# Designing a minibinder against a GreA/GreB family elongation factor

The target is a GreA/GreB family elongation factor from a Peptococcaceae bacterium.

Target sequence: MKKLSISIHAFESILESLVKLEEERDLILEYYVDPNDRARISQLIEKYIETIDLFLGIVEREDTWDKKLPLVTLDCEVEVEDILTQVRQKLRLVNATDEIKHGDVSIFSAPGNALLLKKTGSIVELELPAGKKKYRITGINAII

Starting binder sequence: MTREEFEAALEALLERLRERFGSKRSRIRQLFFRYFSRREVRRLAEELGLSEDEVLEIIREAFEAFADRYLDPDQ

Modelled complex:
């Protein structure tokens, strides 16, 4: 079986993002007044933290500066390709406390949730303003 | 690897974390201890000729000494 490995840079980037999310958890939850929304967001955060902790515990670290990631994480850049048109675009996965920029997708949104923790090569259905379309994830990189 | 080399590596790691991520004690604690999964501790114990408990204590003591000298209390 091939070992799962990432660069030290990617490892530390995932760690920073994880710790920031943990620090901001209560602030994020205060934004959601409706108890059902708050519970949903809380569960998403808890599941993400748990999954990333397990991943970091099994991954090998290479003394390299490659930004490539094996799965979609918070604060990463994902390249996706429309399977019908083959048009590619890049999306950044962000949380609710970040200033939203063009090309950003909140991990708490439907398209962000559909992408989160997926692997390169996965086909996902994303609900965007132009409609529902199927995309292939073609690249995942840590944000510097 | 000797124990002295290991302790120096722990301090170097903590300094790099402080330089990159700041001096907040709780942040550095959460970053630092995530480097040491059970598998890593077992590997270190074999390499150092120590028990896993002894390795964990060295890691903990390195953090506490570094934090007392160089990190800010949480607020």
């Amino acid at each position: 079986m091939k070992k799962l490995s990432i660069s030290i840079h990617a490892f530390e980037s995932i760690l920073e993002s994880l710790v920031k999310l943990e620090e901001e958890r209560d602030l994020i939850l205060e934004y959601y007044v409706d108890p059902n929304d708050r519970a949903r967001i809380s569960q998403l955060i808890e599941k993400y933290i748990e999954t990333i902790d397990l991943f970091l515990g099994i991954v090998e670290r290479e003394d390299t500066w490659d930004k490539k990631l094996p799965l979609v994480t918070l604060d990463c850049e994902v390249e996706v390709e429309d399977i019908l048109t083959q048009v590619r675009q890049k999306l950044r996965l962000v949380n609710a406390t970040d200033e939203i920029k063009h090309g950003d997708v909140s991990i708490f949104s439907a398209p962000g949730n559909a992408l989160l923790l997926k692997k390169t090569g996965s086909i996902v259905e994303l609900e965007l303003p132009a409609g529902k379309k199927k995309y292939r994830i073609t690249g995942i990189n840590a944000i510097i | 690897m000797t124990r002295e080399e290991f302790e120096a590596a722990l301090e170097a790691l903590l300094e790099r974390l402080r330089e990159r991520f700041g001096s907040k004690r709780s942040r550095i604690r959460q970053l630092f201890f995530r480097y040491f999964s059970r598998r890593e501790v077992r590997r270190l114990a074999e390499e150092l000729g120590l028990s896993e408990d002894e390795v964990l204590e060295i890691i903990r003591e390195a953090f506490e000494a570094f934090a007392d000298r160089y990190l800010d209390p949480d607020q």

All structures and outcomes here are computed predictions, plausible but untested by experiment.

## 1. Lys24Met and Arg34Lys

The Lys24Met and Arg34Lys change is predicted to hurt binding relative to the reference, meaning the best design so far, here the starting one. In the binder's second helix, Arg34 lies against target Leu15 and Leu18 and forms salt bridges to Glu22 and Asp53. Lysine keeps all but the Glu22 bridge, perhaps because its single amino group cannot span two acids as arginine's broad guanidinium can. In the binder's loop, Met24 gives up a faint contact with target Glu23.

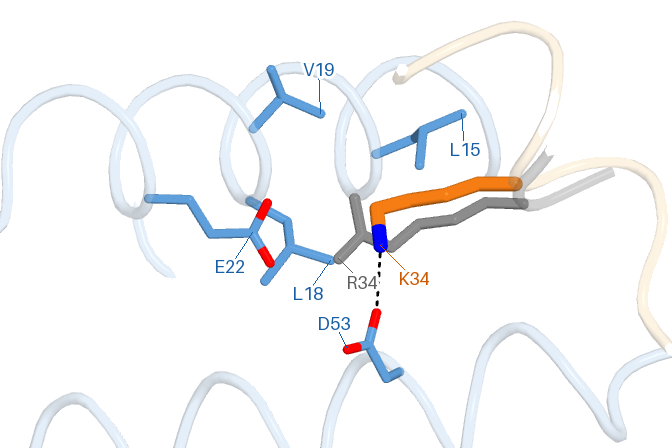
Arg34Lys near target Leu15, Leu18, Glu22 and Asp53, with the old side chain gray, the new one orange and target residues blue. The close-ups each come from a single predicted structure, whose polar contacts are dashed; the text counts only contacts that most of the models share.

## 2. Lys24Gly and Arg34Asn

The way I see it, Lys24Gly with Arg34Asn is a predicted loss for binding. The variant has no reliable placement on the target, so we can reason only from the old contacts. Asparagine is short and neutral, and probably cannot replace either of binder Arg34's salt bridges.

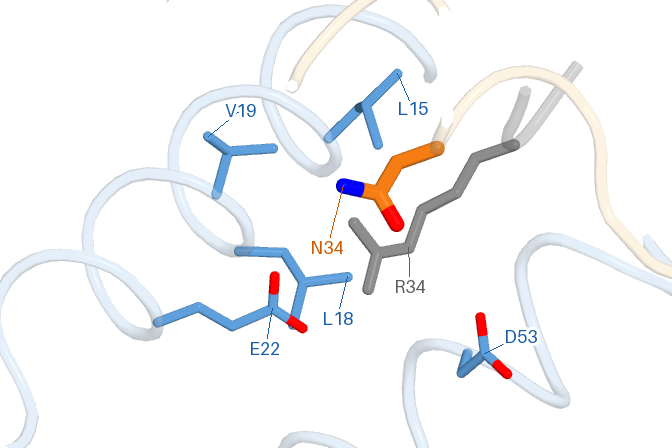
Arg34Asn beside target Leu15, Leu18, Glu22 and Asp53.

## 3. Leu31Trp and Arg43Gln

The Leu31Trp and Arg43Gln variant is set against the reference, and its predicted binding is far inferior. No convincing complex emerges. Leu31, in the binder's second helix, rests on target Leu15 and Val19, where tryptophan may be too bulky. Glutamine also removes the charge that pairs Arg43, in the binder's third helix, with target Glu60.

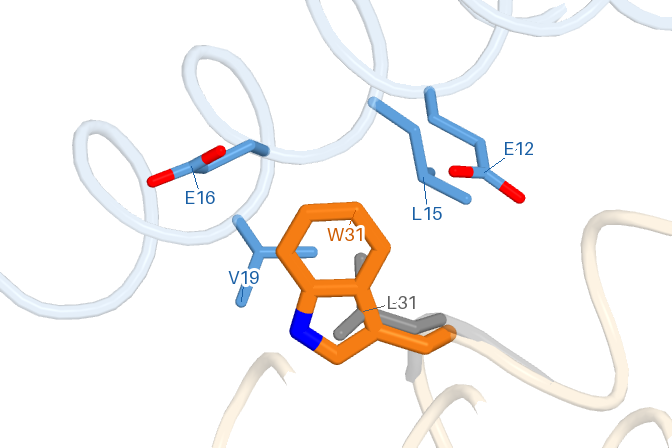
Leu31Trp among target Glu12, Leu15, Glu16 and Val19.

## 4. Arg20Leu and Arg27Leu

After Arg20Leu and Arg27Leu, the binder is expected to hold the target much more loosely than the reference does. Its position becomes uncertain. Arg20, in the binder's first helix, bridges to target Glu12 and hydrogen-bonds to Ser13, while Arg27, in the second, bridges to target Glu23. Leucine's side chain can make none of these bonds.

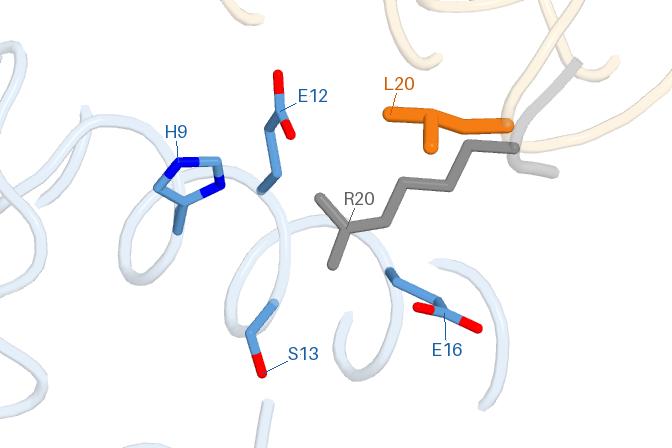
Arg20Leu near target His9, Glu12, Ser13 and Glu16.

## 5. Arg39Ala and Gln75Asp

On this prediction, Arg39Ala with Gln75Asp would make binding essentially no different. Arg39, in the binder's third helix, touches target Ile58, hydrogen-bonds to its backbone and pairs with Glu60. Alanine loses all of this, and the binder's terminal residue 75 makes no lasting contact in either form. Arg39 therefore looks dispensable, possibly because binder Arg43 also serves target Glu60.

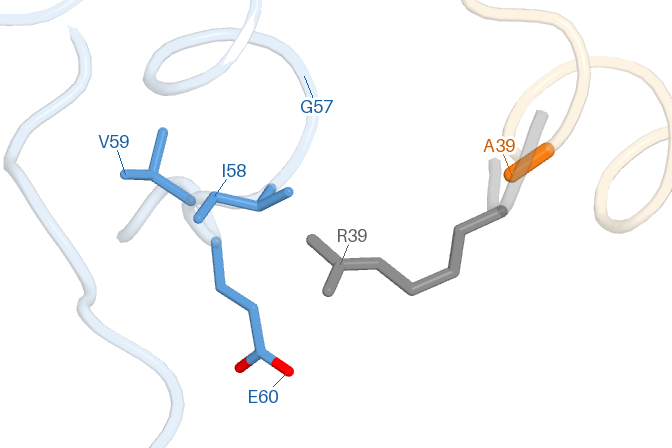
Arg39Ala beside target Gly57, Ile58, Val59 and Glu60.

## 6. Phe21Val and Arg34Phe

The binder with Phe21Val and Arg34Phe is a much weaker predicted hit than the reference. It finds no dependable binding position. Phe21, in the binder's first helix, covers target Glu12 and Glu16, which the smaller valine may fail to reach. Phenylalanine at binder position 34 could suit the target's leucines but offers no charge to Glu22 and Asp53.

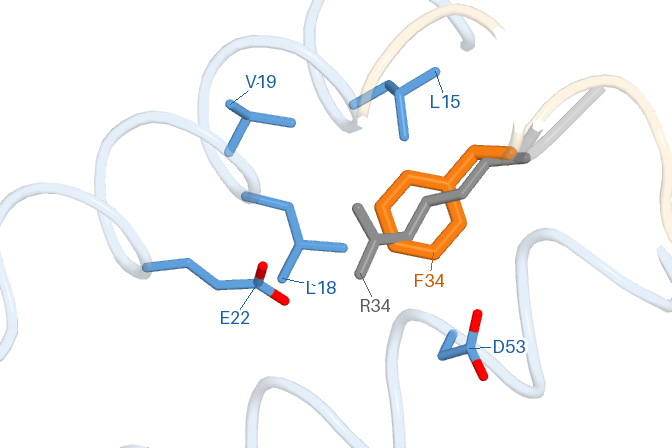
Arg34Phe near target Leu15, Leu18, Glu22 and Asp53.

## 7. Arg20Leu and Arg27Tyr

The Arg20Leu and Arg27Tyr change hurts predicted binding. Binder Leu20 makes no stable contact, and Tyr27 trades the salt bridge to target Glu23 for packing against Val19 and Glu23. Binder Gln30 gains a hydrogen bond to that glutamate, but the new contacts apparently cannot repay two lost charge pairs.

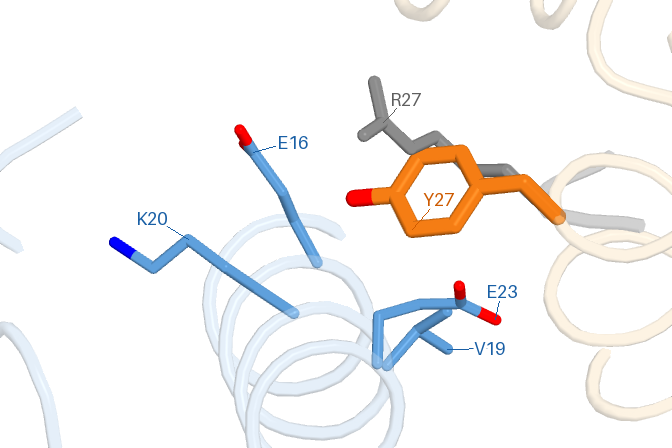
Arg27Tyr among target Glu16, Val19, Lys20 and Glu23.

## 8. Arg20Pro and Arg34Asn

As I read the prediction, Arg20Pro with Arg34Asn is a large loss for binding. The variant cannot be placed with confidence. It gives up the arginines that pair with target Glu12, Glu22 and Asp53, and proline, lacking a backbone NH, may also distort the binder's first helix.

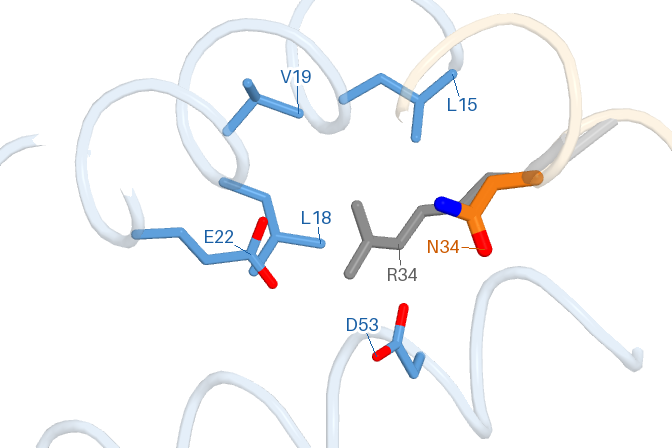
Arg34Asn, laid onto the earlier design's pose, near target Leu15, Leu18, Glu22 and Asp53.

## 9. Lys24Asn and Tyr35Phe

The Lys24Asn and Tyr35Phe variant is compared with the reference, and its computed binding is practically indistinguishable. In the binder's second helix, Phe35 keeps tyrosine's packing on target Phe11, Glu12 and Leu15 but loses the hydrogen bonds to Glu12 and Arg61. The ring seems to matter more than the hydroxyl, although new bonds from binder Arg20 and Gln30 may compensate. Binder Asn24 has no consistent partner, which hints that position 34 caused most of the losses in trials 1 and 2.

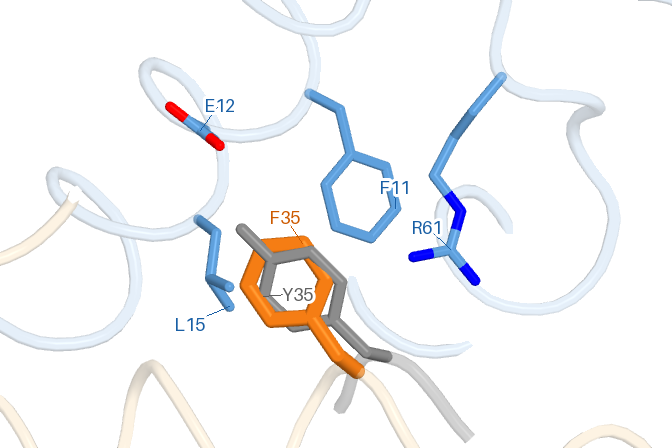
Tyr35Phe beside target Phe11, Glu12, Leu15 and Arg61.

## 10. Arg27Ala and Arg43Tyr

After Arg27Ala and Arg43Tyr, the modelled binder holds on more loosely than the reference does. Binder Ala27 only grazes target Val19 and Glu23, and Tyr43 makes no persistent contact. The salt bridges to target Glu23 and Glu60 both vanish, so we cannot divide the cost between them.

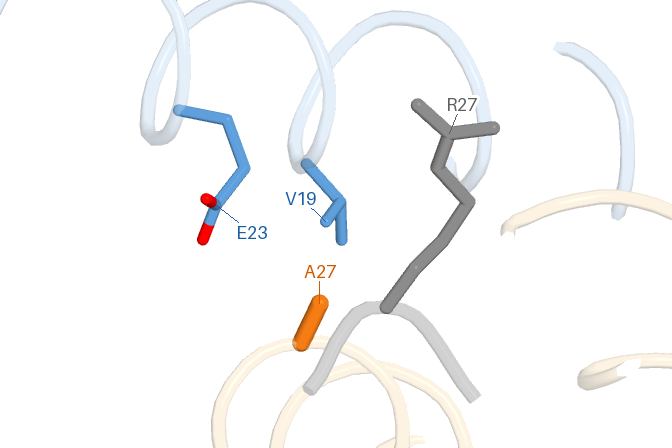
Arg27Ala near target Val19 and Glu23.

## 11. Arg27Asn and Ser37His

By this prediction, Arg27Asn with Ser37His would make binding weaker. The modelled complex is too uncertain to show new contacts. Binder Asn27 cannot form a salt bridge with target Glu23, and histidine may crowd the spot where the binder's small loop residue Ser37 meets target Gly57.

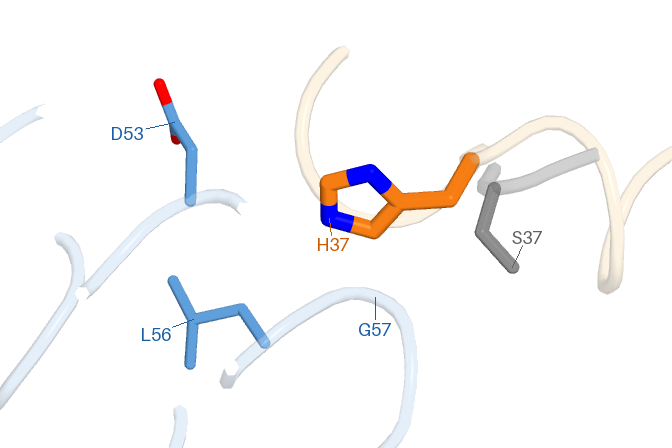
Ser37His near target Asp53, Leu56 and Gly57.

## 12. Lys24Arg and Leu31Met

The binder with Lys24Arg and Leu31Met is a stronger predicted hit than the reference. Binder Arg24 turns a glancing contact with target Glu23 into a salt bridge. Binder Met31 keeps target Leu15 and Val19 and also reaches Glu16, plausibly because its chain is long and flexible. Binder Arg20 and Arg27 add contacts with target His9 and Lys20, respectively. Either mutation could account for the gain, and both carry forward into the new reference.

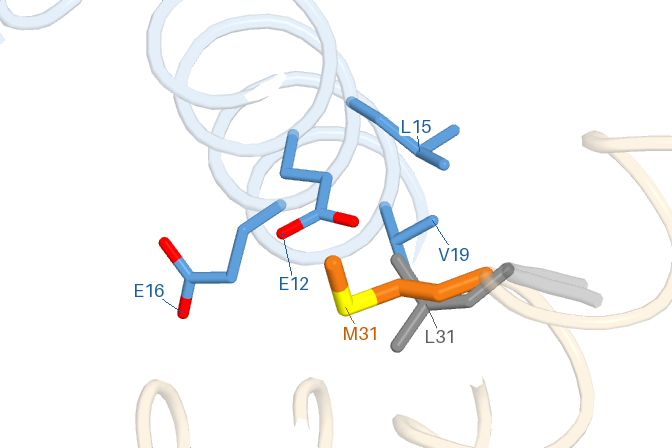
Leu31Met among target Glu12, Leu15, Glu16 and Val19.

## 13. Glu40Asp and Arg60Glu

The Glu40Asp and Arg60Glu change is predicted to help binding. In the binder's third helix, Asp40 keeps glutamate's salt bridge to target Arg61, while position 60, in its fourth helix, has no regular target contact before or after. Small shifts occur elsewhere, but the contacts do not explain the gain. Both mutations join the reference.

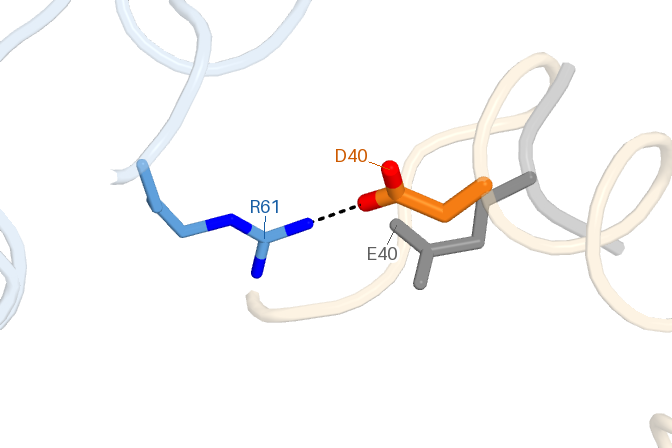
Glu40Asp beside target Arg61.

## 14. Phe21Leu and Arg27Val

To my eye, Phe21Leu with Arg27Val is a large predicted loss for binding. In the current reference, binder Arg27 bridges to target Glu16 and Glu23 and rests on Lys20, whereas valine merely touches Glu23. Binder Leu21 keeps target Glu16 but lets go of Glu12, as does the packing from binder Arg16 and Leu17. A new bridge from binder Arg20 to target Glu16 seems insufficient compensation.

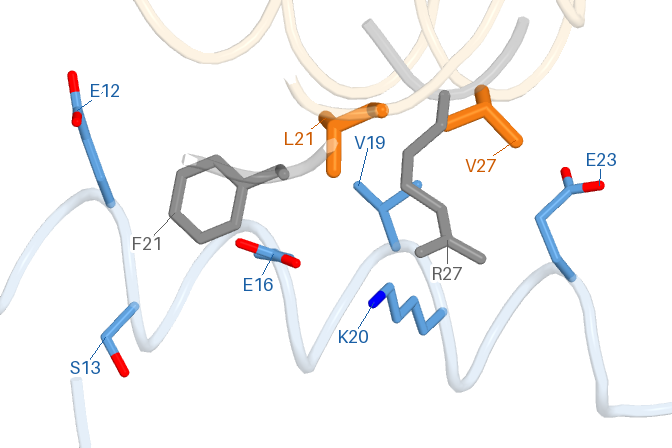
Arg27Val and Phe21Leu near target Glu12, Glu16, Lys20 and Glu23.

## 15. Arg27Tyr and Asp40Asn

The Arg27Tyr and Asp40Asn variant is set against the reference, and its modelled binding is far inferior. Binder Tyr27 again lies on target Val19 and Glu23, without arginine's two salt bridges. Binder Asn40 has about the shape of aspartate but no charge, and only brushes target Arg61. The lost charge pairs are a likely cause, along with reduced packing by the binder's first helix.

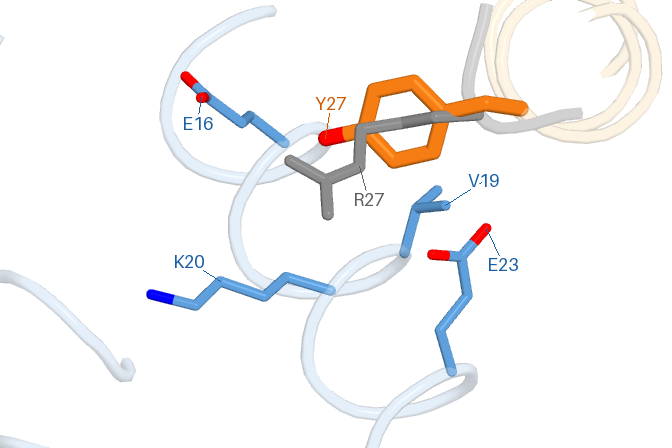
Arg27Tyr beside target Glu16, Val19, Lys20 and Glu23.

## 16. Arg20Ile and Tyr35Gln

After Arg20Ile and Tyr35Gln, the binder is expected to grip far more loosely than the reference does. No trustworthy pose remains. Binder Ile20 cannot reproduce arginine's bonds to target Glu12 and Ser13, and Gln35, unlike the tolerated phenylalanine, has no ring to set against target Phe11.

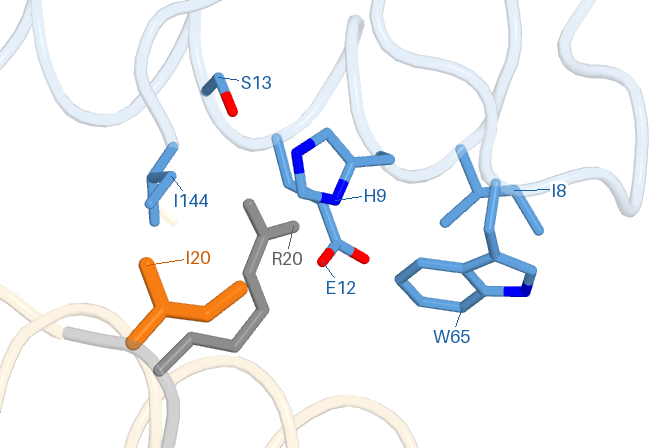
Arg20Ile, laid onto the earlier design's pose, near target His9, Glu12 and Ser13.

## What the target wants

The best design is the one from trial 13, carrying Lys24Arg, Leu31Met, Glu40Asp and Arg60Glu. It is predicted to bind far better than the starting design, with a confidently modelled interface.

Final binder sequence: MTREEFEAALEALLERLRERFGSRRSRIRQMFFRYFSRRDVRRLAEELGLSEDEVLEIIEEAFEAFADRYLDPDQ

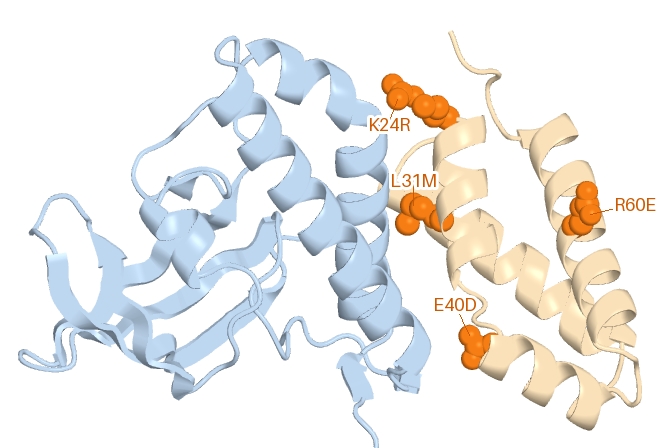
The final complex, with the target pale blue, the binder pale orange and side chains that differ from the start as orange spheres.

The predictions favor a binder that covers the target's Phe11, Leu15, Leu18 and Val19 and surrounds this nonpolar patch with arginines that meet the neighboring acids. Binder Arg16 and Arg20 serve target Glu12, Arg24 and Arg27 serve Glu23, Arg27 also reaches Glu16, and Arg34 spans Glu22 and Asp53. For packing, they favor Phe21, a flexible Met31 and an aromatic ring at 35. On the binder's third helix, they favor an acid at 40 for target Arg61 and probably Arg43 for target Glu60, while Arg39 appears optional.

Because mutations came in pairs, each single-position preference is an inference. The clearest warning is against replacing binder Arg20, Arg27 or Arg34, since every variant that does so has weaker predicted binding. More tentatively, the predictions discourage bulky rings at binder positions 31 and 37, smaller residues at 21, and losing the ring at 35 or the charge at 40.